# Tuning a helical minibinder against a MarR-type protein

The starting design is a 73-residue minibinder that rests two helices against its target, an HTH marR-type domain-containing protein from Actinomycetes.

Target sequence: MCQGGAVSDDDLPFLLLAAGNAVVESVQSAMQAHGFEDIRPAHGFAFVRISGPGCTLVDLAEHMGMTKQSTSTLVAELERKGYVARSPHPLDGRAFLIQLTERGVAATVAATEATSGVVRRWRRELGAGHVEALTADLRVIAREGRVRPTW

Starting design: MSNLSEAEKEFLIAEIKHVLRRFKAQIKITEKEVEQAKEDGDDEEVKELLEEFEKKKREIEKEYLELIEELLQ

Backbone model:
Amino acid sequence: MCQGGAVSDDDLPFLLLAAGNAVVESVQSAMQAHGFEDIRPAHGFAFVRISGPGCTLVDLAEHMGMTKQSTSTLVAELERKGYVARSPHPLDGRAFLIQLTERGVAATVAATEATSGVVRRWRRELGAGHVEALTADLRVIAREGRVRPTW
Amino acid sequence: MSNLSEAEKEFLIAEIKHVLRRFKAQIKITEKEVEQAKEDGDDEEVKELLEEFEKKKREIEKEYLELIEELLQ
């Protein structure tokens, strides 16, 4: 129900998708400017869980909604690219601890800053009060959904 | 004063190193973004970037001090 000259309530779902795509494009452009050109949204989702003290493969698989095998493949890719490292878990000798490297930390910070930049632009365009209201409404609407990066 | 195990001390030290790595990265990223905003003549963006950095700095400093206190306990 997308029409070139008219805006209606039927457009809202498509506008939400378009806004989401615009966020992804803005973040990826900013990441490339900081030297992180080989990172996908799924990688960013993984970095959130790995941050700080790290996590096990089981923890990461649960966070990602992926099998252990698929998660292991993702971790191996990130390790090869220098974003994560594995070591024996200091509190559970039967498990490996997956942690961000210095490059992985920098990539995570760059992604966070890029996201903040998008929100700063929205605040300037819409007003802080409208962004706050939009956030509250989206929390209600999206509460059952999981963000699953398709890319 | 608590008597942390060696494994618990290693975990806290790793967390502290992560906080320091985050702060180092935050400084570098913010400097580049401020430089770009100045080149663009976007004074409002420069102001907002510096304000957000100061807020993040305080949060990171608090996190660092809490971890150091826990390690020394």

The binder's first helix runs from target Pro53, across Val105, Ala106 and Val109, to His34 and Glu113. Acidic residues in the following loop and second helix face target Arg120 and Arg124. All structures and outcomes here are model predictions, untested by experiment.

Each trial mutates the best design so far and is compared with it.

## Trial 1

How is Asp42Glu predicted to affect complex formation?

Result: It is predicted to have little effect. The binder's loop aspartate forms a salt bridge with target Arg124, while the longer glutamate finds no steady partner. That bridge seems dispensable, and the starting design stays.

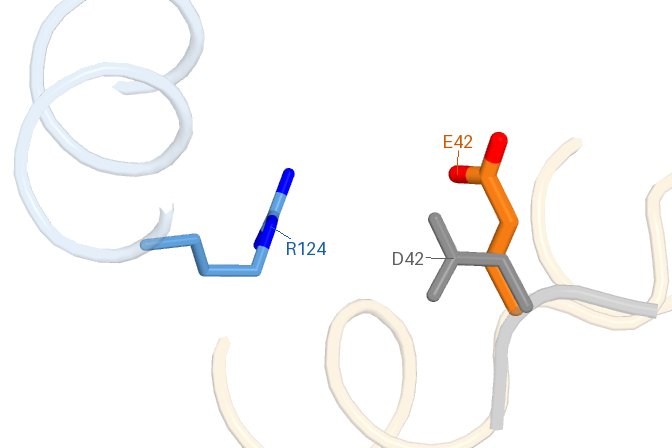
Asp42Glu near target Arg124, with the old side chain gray, the new one orange and target residues blue. Only one of the repeated predictions is pictured each time, with dashes for its possible hydrogen bonds; only those that persist from model to model count as bonds in the text.

## Trial 2

Does Ala25Ile leave the predicted affinity intact?

Result: No, predicted affinity drops sharply. In the first helix, alanine fits against target Ala106 and Val109. Isoleucine also reaches Glu102 and Val105, but binder Lys24 loses its salt bridge to Glu102. The extra bulk probably pushes the helices apart, and alanine stays.

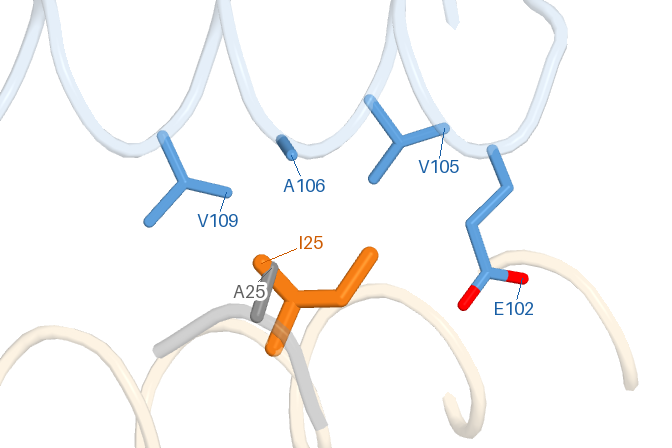
Ala25Ile beside target Glu102, Val105, Ala106 and Val109.

## Trial 3

Does modelled binding get worse or better with Glu33Asp/Glu52His?

Result: Better, most likely. Both binder glutamates lie near the like-charged target Glu113. Asp33 instead hydrogen-bonds to target His34, while His52, in the second helix, trades packing and a salt bridge with Arg120 for a hydrogen bond to Glu113. Reduced repulsion is a plausible cause, though neither mutation is isolated. Both are carried forward.

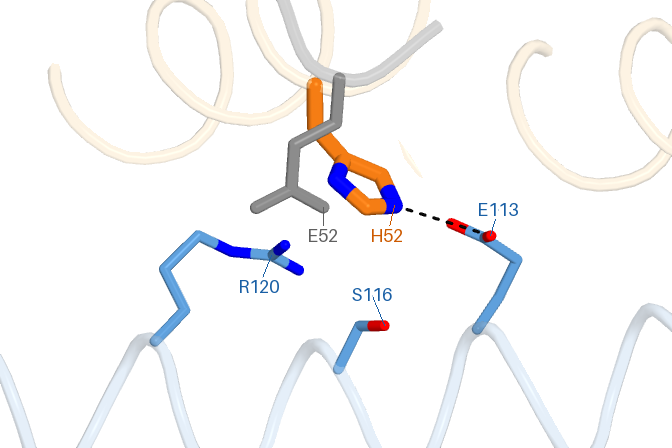
Glu52His with target Glu113, Ser116 and Arg120.

## Trial 4

Would Ala25Val bind any differently from the best design so far?

Result: Yes, it is predicted to bind more weakly. Valine touches the same target residues as alanine, Ala106 and Val109. As with isoleucine, a branched side chain seems too bulky for this close approach, so it is discarded.

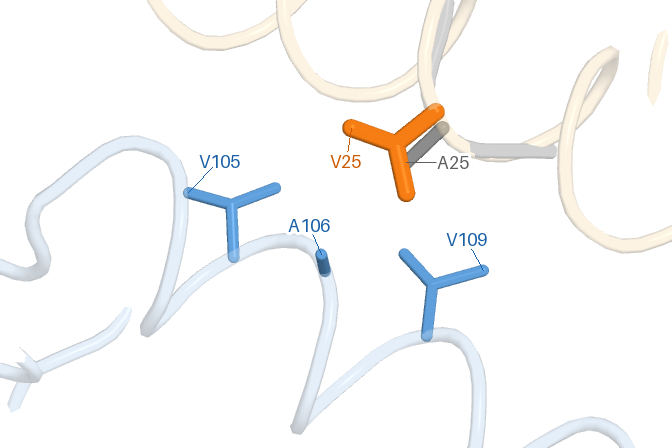
Ala25Val facing target Val105, Ala106 and Val109.

## Trial 5

What should Asp33Leu/His52Ala do to complex formation?

Result: Complex formation is predicted to be disfavored. Leucine gives up the hydrogen bond to target His34 and rests against Glu113, while alanine loses the bond to Glu113 and makes no steady contact. This polar patch appears to prefer polar partners, and the pair is rejected.

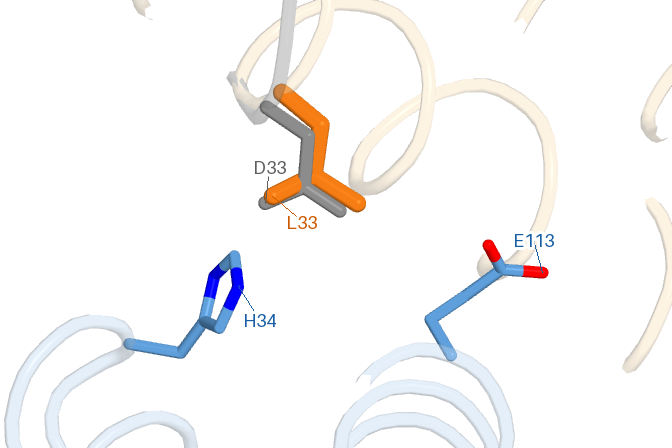
Asp33Leu near target His34 and Glu113.

## Trial 6

Does the computed affinity survive Phe11Tyr/Arg21Gln?

Result: Yes, computed affinity is about the same. In the first helix, Phe11 now lies against target Pro90 and Leu91, whereas tyrosine meets Pro53. Glutamine keeps arginine's contact with target Val105, suggesting that charge is unnecessary there. Neither is adopted.

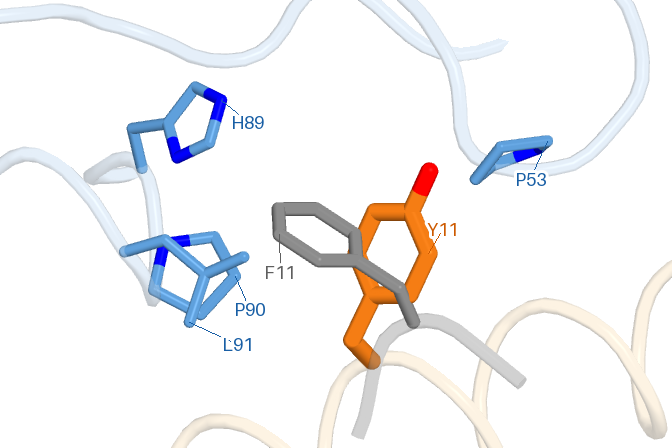
Phe11Tyr among target Pro53, His89, Pro90 and Leu91.

## Trial 7

Is Arg22Trp/Asp42Pro likely to weaken or strengthen binding?

Result: Predicted binding is far weaker. Arg22 touches target Val109 and Asp42 pairs with Arg124, but the mutant cannot be placed reliably on the target. Tryptophan might crowd the interface, or proline might distort the loop. The cause stays unresolved, and both are dropped.

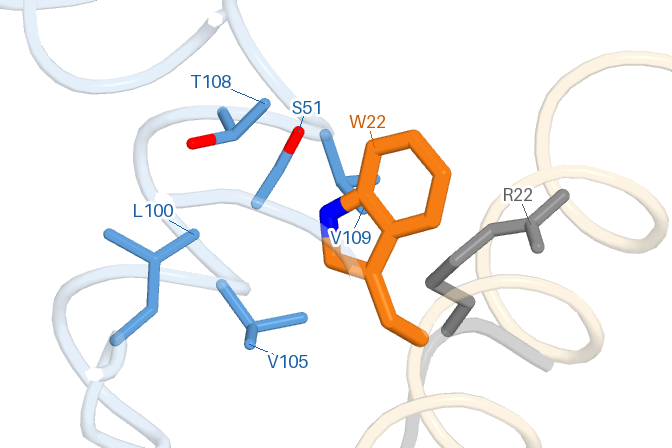
Arg22Trp with target Ser51, Leu100, Val105, Thr108 and Val109.

## Trial 8

Would Ala14Asn change how the binder holds its target?

Result: No, predicted binding is essentially unchanged. Asparagine loses alanine's contact with target Pro53. Along the same helix, binder Ala7 leaves target Leu91, and binder His18 leaves target Ser51 and Val105. The contacts do not explain why this costs so little. Alanine stays.

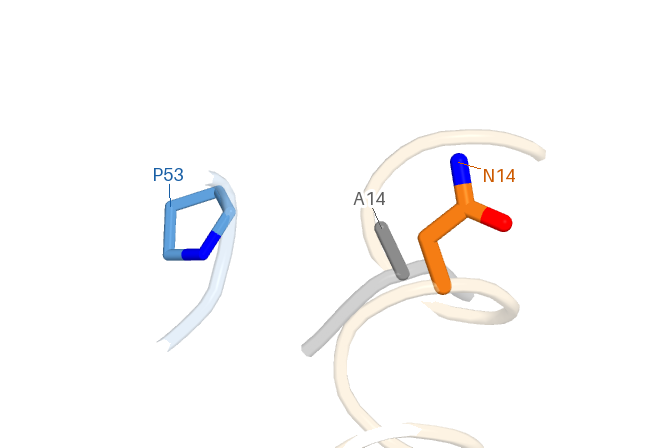
Ala14Asn beside target Pro53.

## Trial 9

What outcome would you predict for Ala25Val/Glu45Phe?

Result: Complex formation is predicted to be strongly disfavored. Valine adds target Val105 to alanine's contacts. In the second helix, phenylalanine forfeits salt bridges to target Arg120 and Arg124, only grazing the latter, and binder Asp42 loses its bridge too. Valine alone costs less, so a bulky, uncharged ring facing the arginines probably adds to the damage. Neither is kept.

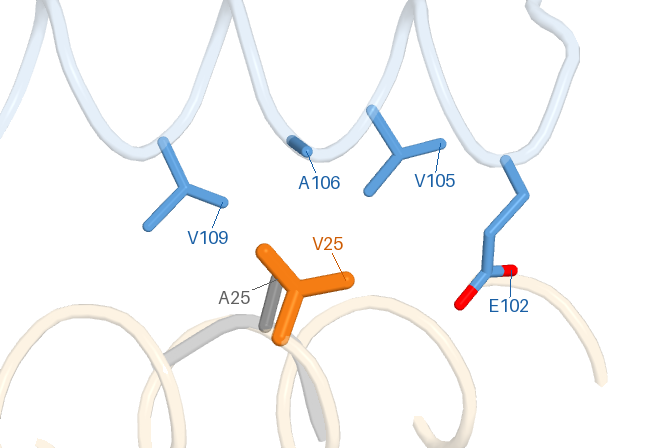
Ala25Val against target Glu102, Val105, Ala106 and Val109.

## Trial 10

Does Lys32Gly preserve the predicted affinity?

Result: Yes, predicted affinity holds. Late in the first helix, lysine hydrogen-bonds to the backbone of target Ala33 and leans on His34. Glycine only brushes His34, so these contacts seem to contribute little. With nothing gained, lysine remains.

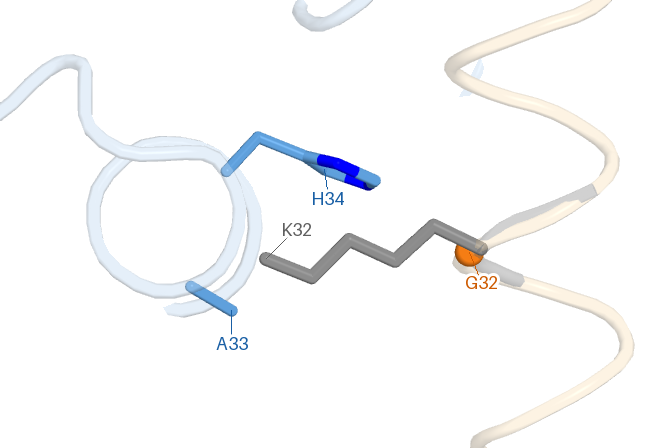
Lys32Gly near target Ala33 and His34.

## Trial 11

Can you tell whether Asp33His/Glu45Ser helps or hurts modelled binding?

Result: It most likely hurts. Histidine keeps the hydrogen bond to target His34 and also touches Glu113. Serine replaces the salt bridges to target Arg120 and Arg124 with a hydrogen bond to Arg124. The lost charge may be responsible, but histidine could contribute. The pair is set aside.

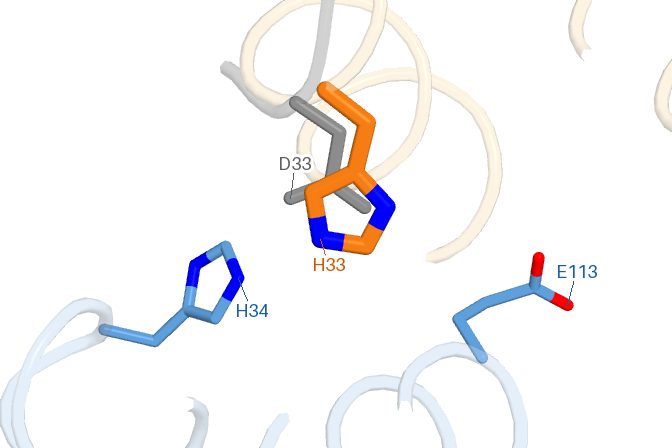
Asp33His with target His34 and Glu113.

## Trial 12

Would Phe11Met bind differently from the best design so far?

Result: Yes, it is predicted to bind more strongly. Methionine keeps phenylalanine's contacts with target Pro90 and Leu91 and adds Pro53, His89 and Leu97. Binder Ala7 and Glu10 also settle against Pro90. A flexible hydrophobic chain probably fits between these loops better than a rigid ring, and Met11 is carried forward.

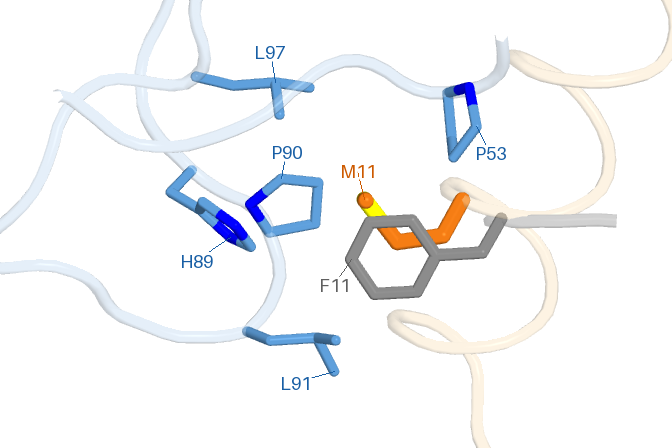
Phe11Met among target Pro53, His89, Pro90, Leu91 and Leu97.

## Trial 13

How should complex formation respond to Ala7Gly/Arg21Leu?

Result: It is predicted to be favored. Glycine nearly abandons alanine's contacts with target Pro90 and Leu91. Leucine keeps arginine's contact with target Val105 and also meets Glu102. Hydrophobic cover for Val105 is an appealing explanation, but glycine's share is unknown. Both join the best design so far.

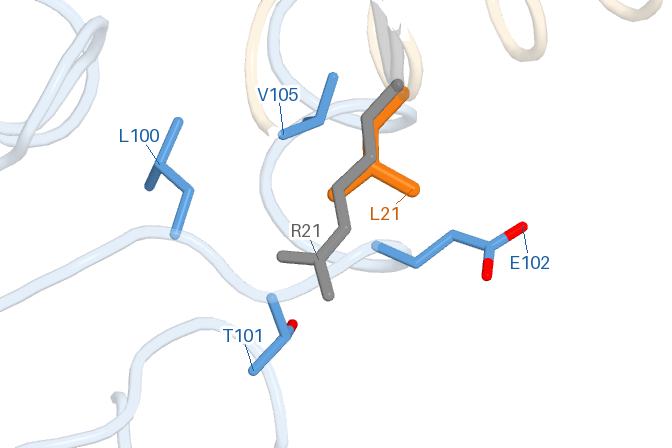
Arg21Leu with target Leu100, Thr101, Glu102 and Val105.

## Trial 14

Is the modelled affinity intact after Glu45Asp?

Result: Yes, modelled affinity hardly moves. Aspartate retains the salt bridges to target Arg120 and Arg124, and binder Leu49 comes against Arg120. Charge seems to matter more than length here. Glutamate stays.

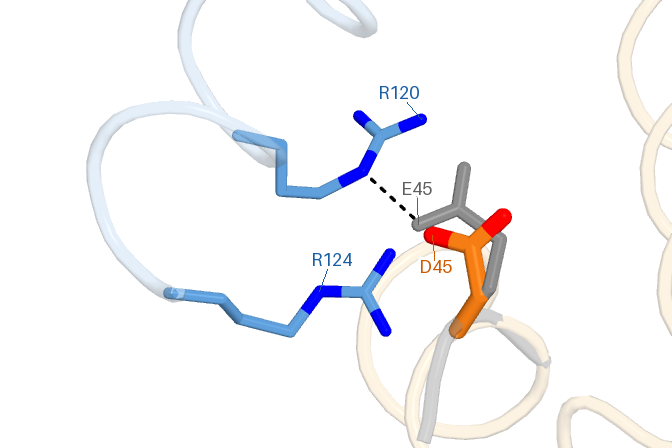
Glu45Asp facing target Arg120 and Arg124.

## Trial 15

Does predicted binding worsen or improve with Lys32Asn/Asp42Glu?

Result: Most likely neither. Asparagine still touches target His34 but loses the bond to Ala33's backbone, and glutamate again lets go of target Arg124. Both positions appear tolerant of these changes, which are not kept.

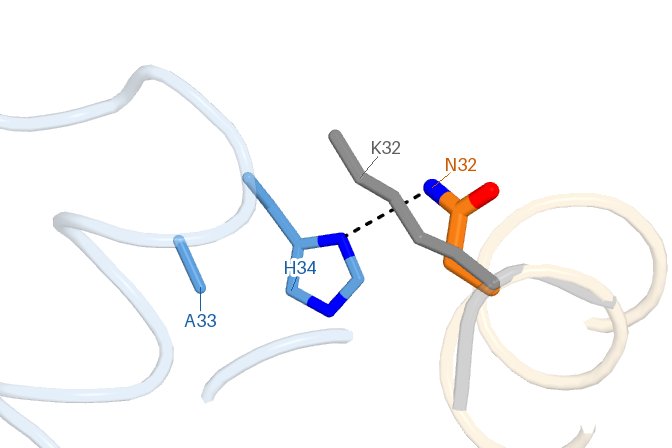
Lys32Asn beside target Ala33 and His34.

## Trial 16

Would Lys24Glu/Glu45Asp make any difference to binding?

Result: No, essentially none is predicted. In the first helix, Glu24 replaces a salt bridge to target Glu102 with a like-charge encounter, while Asp45 bridges only to target Arg120. The contacts look poorer than the outcome, which suggests that the Lys24 bridge is not essential. Neither mutation is adopted.

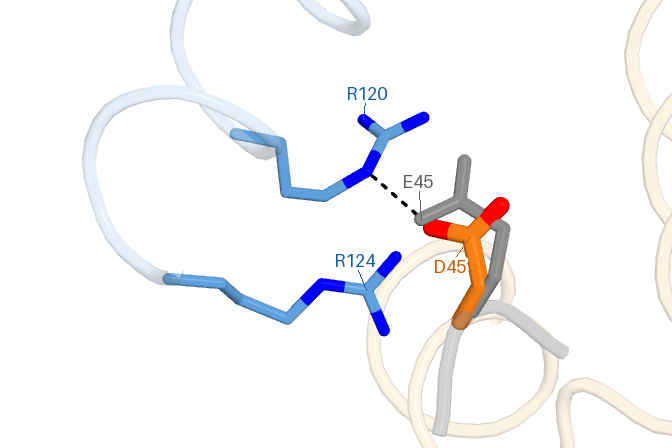
Glu45Asp near target Arg120 and Arg124.

## Trial 17

What is the expected effect of Glu48Gly on complex formation?

Result: Complex formation is predicted to be unaffected. This second-helix glutamate pairs with target Arg120 and Arg124, whereas glycine scarcely reaches Arg120. Binder Leu49 gains contact with Arg120, and neighboring acids may compensate. Glu48 stays.

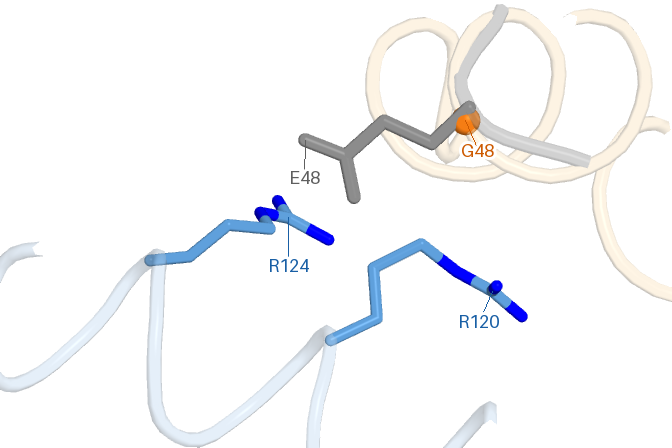
Glu48Gly near target Arg120 and Arg124.

## What this target wants

The best design overall comes from trial 13 and carries Ala7Gly/Phe11Met/Arg21Leu/Glu33Asp/Glu52His. It is predicted to bind far better than the starting design, with a confidently modelled interface.

Final design: MSNLSEGEKEMLIAEIKHVLLRFKAQIKITEKDVEQAKEDGDDEEVKELLEHFEKKKREIEKEYLELIEELLQ

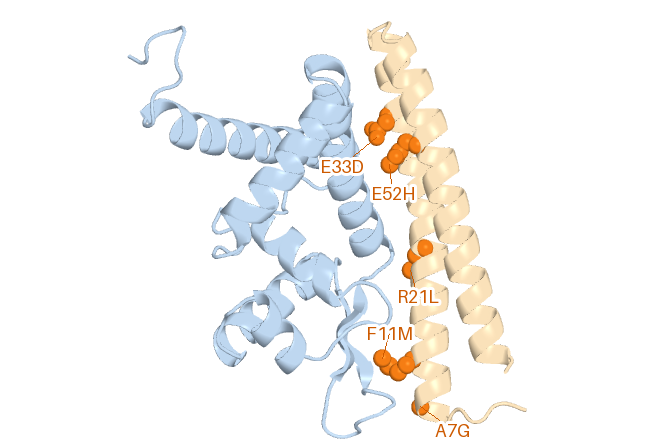
The final complex, with the target pale blue, the binder pale orange and side chains that differ from the start as orange spheres.

Along the first helix, the predictions favor a flexible hydrophobic methionine at binder position 11, between target Pro53 and the loop holding Pro90. Position 25 should stay small against target Ala106 and Val109. Leucine at 21 suits target Val105, though its gain is shared with Gly7. Binder His18, Gln26 and Ile29 also line the interface but are never varied.

Around target His34 and Glu113, the predictions favor hydrogen-bonding partners, Asp33 and His52 together, over the original glutamates. Facing target Arg120 and Arg124, they favor an acid of either length at position 45. Binder positions 14, 24, 32 and 48 appear more forgiving.

The changes they disfavor are branched bulk at 25, nonpolar residues at 33 and 52 together, Trp22 combined with Pro42 and, probably, loss of the negative charge at 45.